The target was the quinol monooxygenase YgiN from Flavobacteriaceae.

Target sequence: MALVEVRSNKRSEFLNIMQEVALKTKEDHYCEKFEIYQDVENENIFSFFGSWKNPNGFRMHLKSDQFTMVLIALKLLKKNPEIRYFKNQMTMGIHGLKELRNILQAH

Starting nanobody, numbered sequentially along the chain: QVQLQESGGGLVQPGGSLRLSCAASGTTSLSRIMGWYRQAPGKERELVASIYLSGIAYYAESVEGRFTISRDNVKNTLYLQMNSLKPEDTAMYYCRDYKRGSWGQGTQVTVSS

All structures and effects on binding described here were computed predictions, not measurements.

## Trial 1: Ile33→Phe

Ile33, in the binder's CDR1, touched only the target's Met69. With Ile33→Phe applied, predicted binding went up sharply, and the change was kept. The ring reached target residues Ile17, Glu20, Met69 and Ile72, while the binder's Ile56 gained contact with Ile72. The larger side chain probably filled a mostly hydrophobic space between target helices that isoleucine could not span.

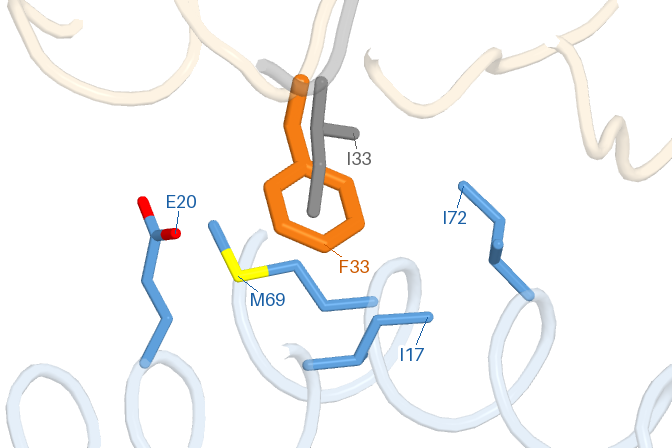
Ile33→Phe beside target Ile17, Glu20, Met69 and Ile72, with the old side chain gray, the new one orange and target residues blue. In every panel, a dashed line is a polar contact in that particular model; the discussion ignores those that don't recur across predictions.

## Trial 2: Phe33→Gly + Ser54→Ala

Phe33 held those four target contacts, and Ser54 in CDR2 hydrogen-bonded to the target's Glu13. The pair severely hindered predicted binding. Neither replacement kept a steady contact, and although the binder's Tyr52 now reached target Met69 and Ile72, that did not compensate. Losing the ring was the likelier cause, but the missing hydrogen bond may have contributed.

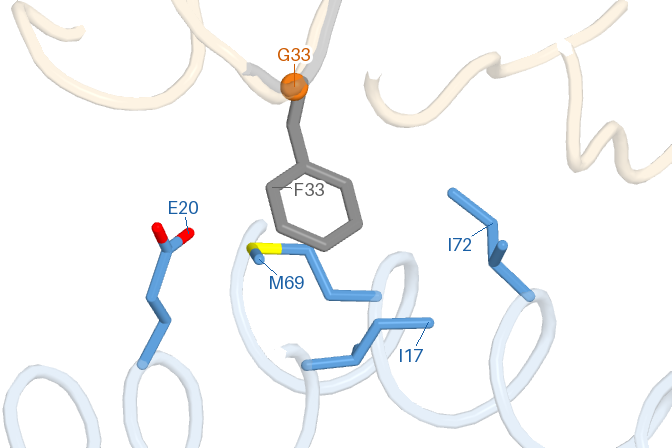
Phe33→Gly with target Ile17, Glu20, Met69 and Ile72.

## Trial 3: Tyr52→Phe + Ala57→Trp

In CDR2, Tyr52 lay against the target's Glu13 and Ile17, and Ala57 grazed its Lys75. The modelled effect on binding was negative. Phe52 kept both contacts and Trp57 settled against Lys75, so the contacts did not explain the loss. Either the missing hydroxyl or the added bulk could have been responsible.

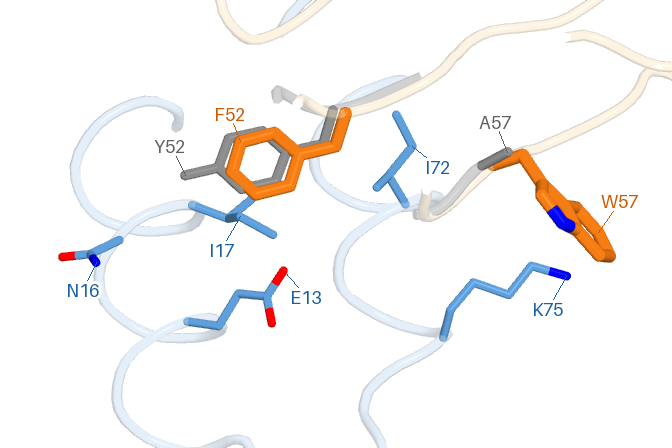
Tyr52→Phe + Ala57→Trp near target Glu13, Ile17 and Lys75.

## Trial 4: Ser50→His

Ser50 in CDR2 made only glancing contact with the target's Thr68 and Ile72. When it became histidine, predicted binding went down. His50 pressed against both residues and hydrogen-bonded to the backbone of Thr68, but the binder's Tyr98 lost contact with target Asp65. A large polar ring may have fitted poorly here despite making more contact.

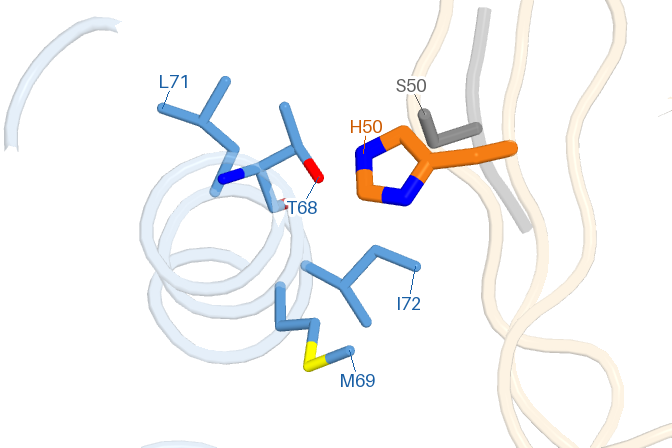
Ser50→His beside target Thr68, Met69, Leu71 and Ile72.

## Trial 5: Ala57→Arg + Arg96→His

Ala57 brushed the target's Lys75, and Arg96 in CDR3 formed a salt bridge with its Asp65. For this binder, the pair was neutral in the prediction and was not kept. Arg57 stayed marginal, while His96 rested against Asp65 and hydrogen-bonded to it. That interaction may have been an adequate substitute for the salt bridge.

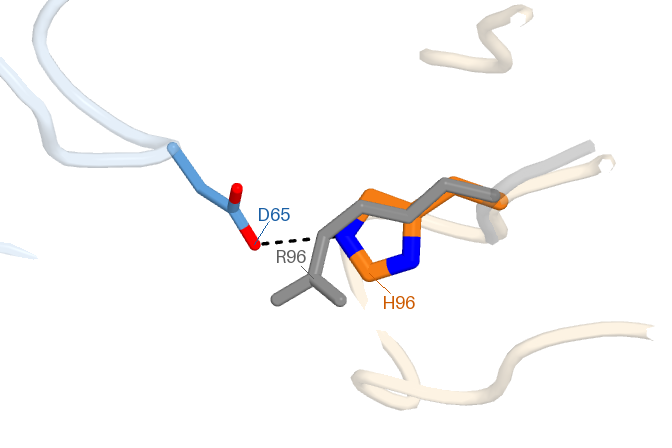
Arg96→His with target Asp65.

## Trial 6: Phe33→Pro + Tyr52→Trp

Phe33 contacted the target's Ile17, Glu20, Met69 and Ile72, and Tyr52 its Glu13 and Ile17. The computed effect on binding was strongly negative. Pro33 retained only Met69, whereas Trp52 extended its reach to target Asn16 and Glu20. Wider coverage at 52 apparently could not replace the ring at 33, though tryptophan may have carried a cost of its own.

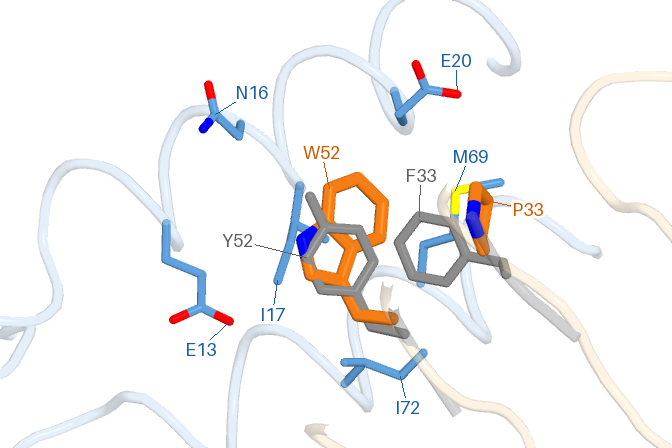
Phe33→Pro + Tyr52→Trp among target Glu13, Asn16, Ile17, Glu20, Met69 and Ile72.

## Trial 7: Ser50→Pro + Leu53→Ile

Ser50 skimmed the target's Thr68 and Ile72, and Leu53, also in CDR2, had no steady contact. With both changes applied, predicted binding went up, and this became the best design so far. Pro50 packed against both target residues, while Ile53 stayed off the interface. The binder's Tyr52 and Tyr58 also closed on Ile72, and its framework Leu47 on Thr68. A compact, nonpolar proline plausibly suited this patch, although it was not tested apart from Ile53.

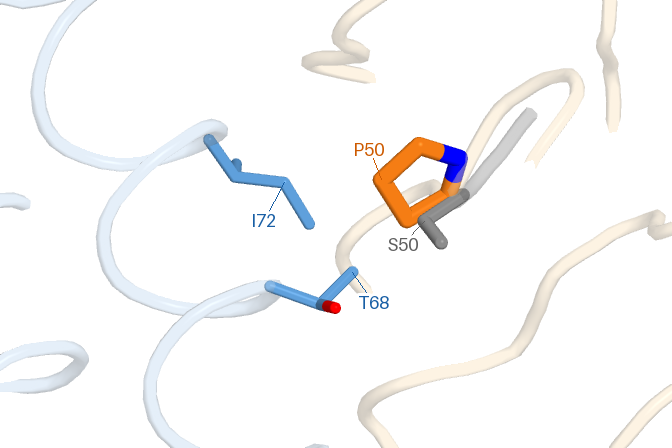
Ser50→Pro with target Thr68 and Ile72.

## Trial 8: Ile51→Tyr

Ile51 in CDR2 only just reached the target's Ile72. Tyrosine there hindered predicted binding. It made no closer contact, and the binder's Tyr52 lost target Glu13 while Tyr58 lost Ile72, with a couple of new contacts elsewhere. Position 51 usually faces a nanobody's core, so the added bulk may have disturbed the loop.

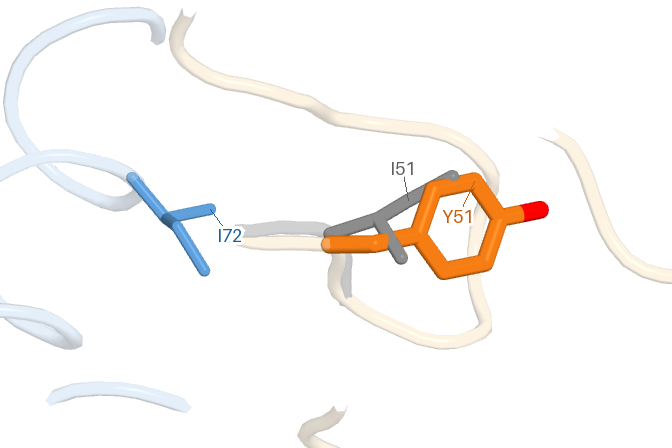
Ile51→Tyr near target Ile72.

## Trial 9: Arg32→Lys

Arg32 in CDR1 formed a salt bridge with the target's Glu20. The predicted effect of Arg32→Lys on binding was neutral, so arginine stayed. Lysine made the same bridge, suggesting that either long, positively charged side chain could serve.

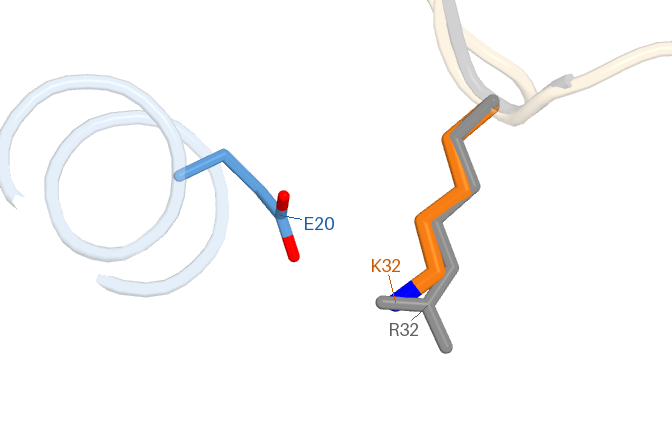
Arg32→Lys with target Glu20.

## Trial 10: Arg96→Tyr

Arg96 was salt-bridged to the target's Asp65. With tyrosine in its place, predicted binding stayed flat, and the change was not kept. Tyr96 lay against Asp65 and hydrogen-bonded to it. As with histidine, a hydrogen-bond donor seemed sufficient without a full positive charge.

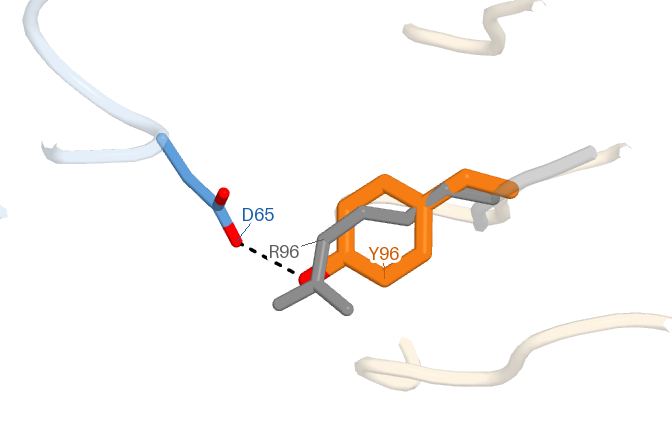
Arg96→Tyr with target Asp65.

## Trial 11: Tyr98→Leu + Lys99→Ile

In CDR3, Tyr98 covered the target's Asp65, Thr68 and Met69, while Lys99 had no steady partner. The pair helped predicted binding, and both changes were carried forward. Leu98 kept the same three contacts, and Ile99 lightly touched target Glu20, Lys24 and Met69, though the binder's Tyr58 lost Ile72. Aliphatic side chains may have fitted better around Met69, or removing a lysine near Lys24 may have eased repulsion. Neither change could be credited alone.

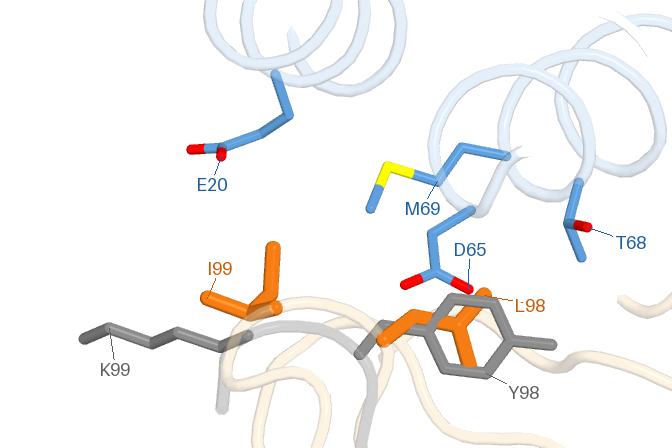
Tyr98→Leu + Lys99→Ile beside target Glu20, Asp65, Thr68 and Met69.

## Trial 12: Arg96→Lys

Arg96 still paired with the target's Asp65. The modelled effect of Arg96→Lys on binding was neutral, and arginine was retained. Lysine preserved the salt bridge, and the binder's Leu98 lost target Thr68 and Met69 at no evident cost. Position 96 appeared tolerant, although every variant tried there still engaged Asp65.

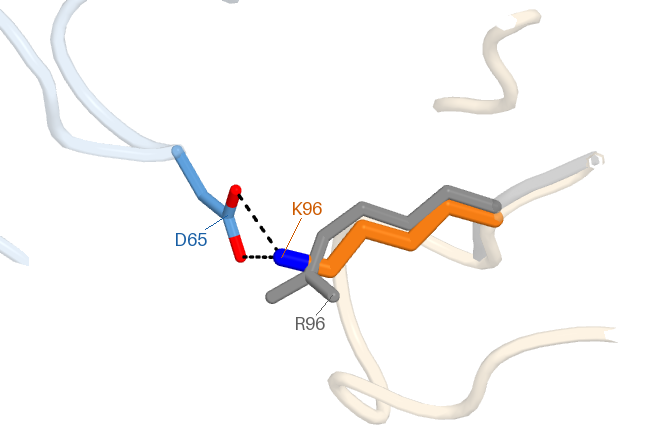
Arg96→Lys with target Asp65.

## Trial 13: Phe33→Ile + Pro50→Ser

Phe33 spanned the target's Ile17, Glu20, Met69 and Ile72, and Pro50 sat against its Thr68 and Ile72. When both reverted to their starting residues, predicted binding fell steeply. Ile33 kept only Met69 and Ser50 only Ile72, and the binder's Tyr52 also lost Ile72. A new salt bridge from framework Glu44 to target Lys63 did not offset this. The thinner hydrophobic packing was the probable cause.

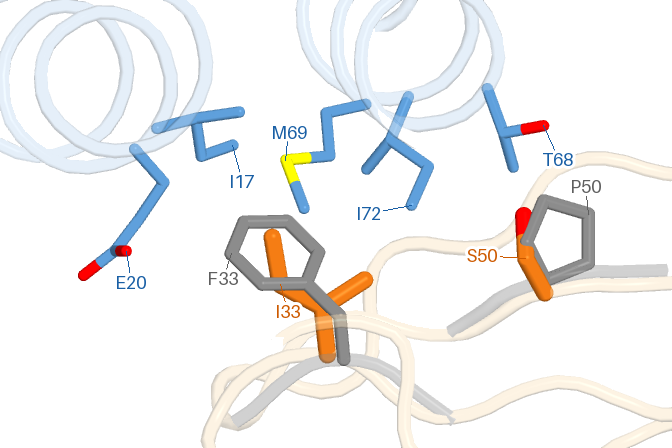
Phe33→Ile + Pro50→Ser among target Ile17, Glu20, Thr68, Met69 and Ile72.

## Trial 14: Tyr52→Lys + Ile56→Val

Tyr52 rested on the target's Glu13, Ile17 and Ile72, and Ile56 in CDR2 on its Ile72, Lys75 and Leu76. Together, the changes greatly hindered predicted binding. The variant could not be placed on the target with confidence, so no new contacts could be assigned. Putting a charge beside two isoleucines while shortening a hydrophobic neighbor may have undermined the CDR2 contact surface.

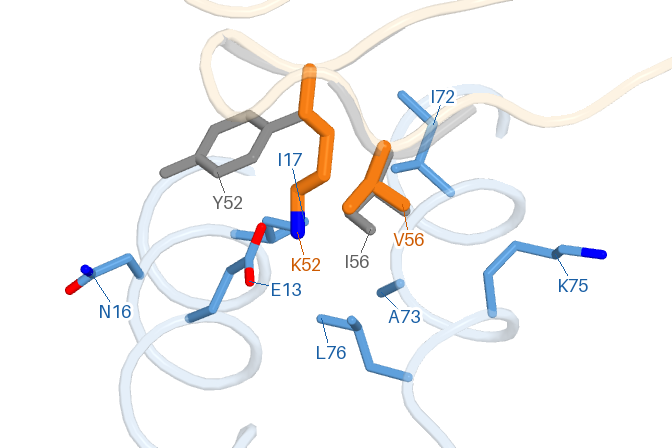
Tyr52→Lys + Ile56→Val, laid onto the earlier design's pose, near target Glu13, Ile17, Ile72, Lys75 and Leu76.

## Trial 15: Pro50→Ile + Ile51→Asp

Pro50 contacted the target's Thr68 and Ile72, and Ile51 grazed Ile72. The computed effect on binding was strongly negative. Ile50 kept both contacts and Asp51 had no steady one, too small a difference to explain the result. A charge at the probably inward-facing position 51, or the loss of proline's rigidity, could have unsettled CDR2.

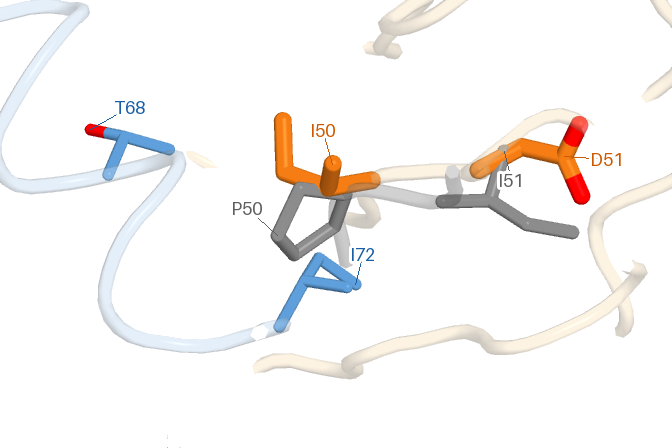
Pro50→Ile + Ile51→Asp with target Thr68 and Ile72.

## Trial 16: Arg32→Gly + Pro50→Asn

Arg32 bridged to the target's Glu20, and Pro50 packed against its Thr68 and Ile72. With both replaced, predicted binding went down a long way. Gly32 lost the bridge, and Asn50 traded the packing for a hydrogen bond to Thr68. New hydrogen bonds from the binder's Tyr37 to target Asp65 and from its Ala57 backbone to Lys75 did not rescue it. The lost bridge, the lost packing or both could account for the drop.

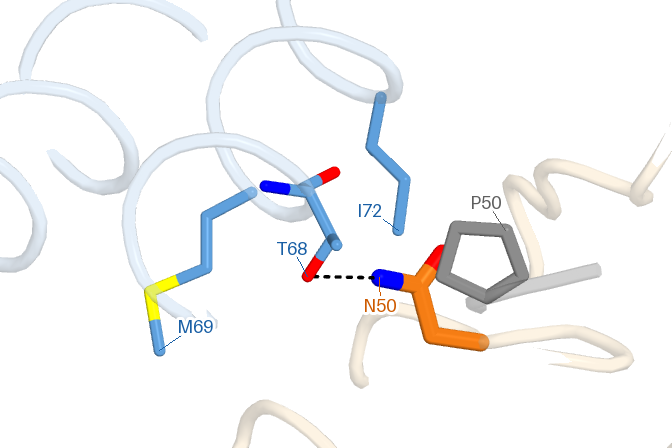
Pro50→Asn beside target Thr68, Met69 and Ile72.

## Trial 17: Thr28→Ala

Thr28 in CDR1 had no steady contact with the target. For this binder, Thr28→Ala was predicted to be binding-neutral, and it was not kept. Alanine had no steady contact either, as suited a position away from the interface.

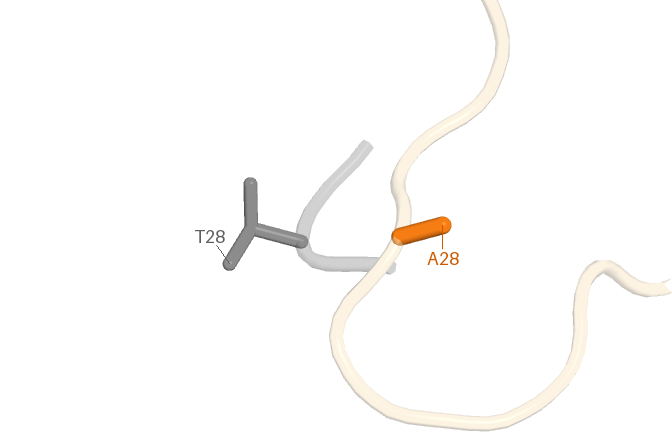
Thr28→Ala, with no target residue close enough to be drawn.

## Trial 18: Tyr52→Gln + Gly101→Ala

Tyr52 contacted the target's Glu13, Ile17 and Ile72, while Gly101 in CDR3 had no steady partner. The predicted effect on binding was negative. Gln52 kept both isoleucines but lost Glu13, and Ala101 brushed target Lys24 and Asp65. Glutamine probably offered less packing surface than the ring, though replacing a flexible glycine may also have strained CDR3.

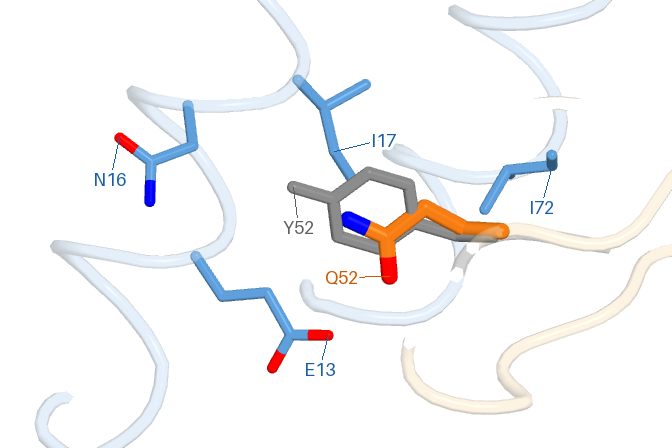
Tyr52→Gln near target Glu13, Asn16, Ile17 and Ile72.

## The best design

The best design came from trial 11 and carried Ile33→Phe + Ser50→Pro + Leu53→Ile + Tyr98→Leu + Lys99→Ile. It was predicted to bind far better than the starting nanobody, with a confidently modelled interface.

Final sequence: QVQLQESGGGLVQPGGSLRLSCAASGTTSLSRFMGWYRQAPGKERELVAPIYISGIAYYAESVEGRFTISRDNVKNTLYLQMNSLKPEDTAMYYCRDLIRGSWGQGTQVTVSS

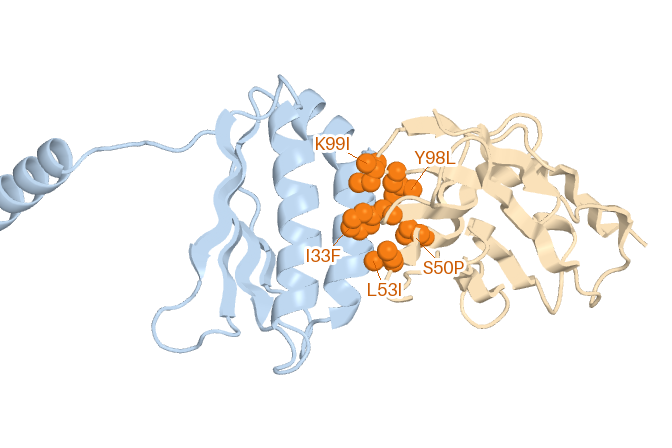
The final complex, with the target pale blue, the binder pale orange and side chains that differ from the start as orange spheres.

## What the target wanted

The predictions favored close hydrophobic packing on the helical surface formed by target Ile17, Thr68, Met69 and Ile72. The clearest preference was for phenylalanine at binder position 33, the only change that improved predicted binding when tested alone. Around it, the favored design had a compact proline at 50, tyrosine at 52 over target Glu13, Ile17 and Ile72, and isoleucine at 56 against Ile72, Lys75 and Leu76. Leu47, Tyr58 and Leu98 of the binder completed the surface, with Ile99 at its edge. The evidence for Pro50, Tyr52, Ile56, Leu98 and Ile99 came largely from paired changes, and Leu47 and Tyr58 were never varied.

At the rim, the favored designs gave the target's acidic residues polar partners: arginine or lysine at binder position 32 for Glu20, serine at 54 for Glu13, and a cation or hydrogen-bond donor at 96 for Asp65. Swaps that preserved these pairings at 32 and 96 brought no predicted gain.

The predictions argued against smaller side chains at 33, histidine at 50 and tyrosine at 51. With less certainty, they also disfavored asparagine at 50, aspartate at 51 and replacing Tyr52. Extra hydrogen bonds or salt bridges did not make up for lost central packing in any variant that showed both.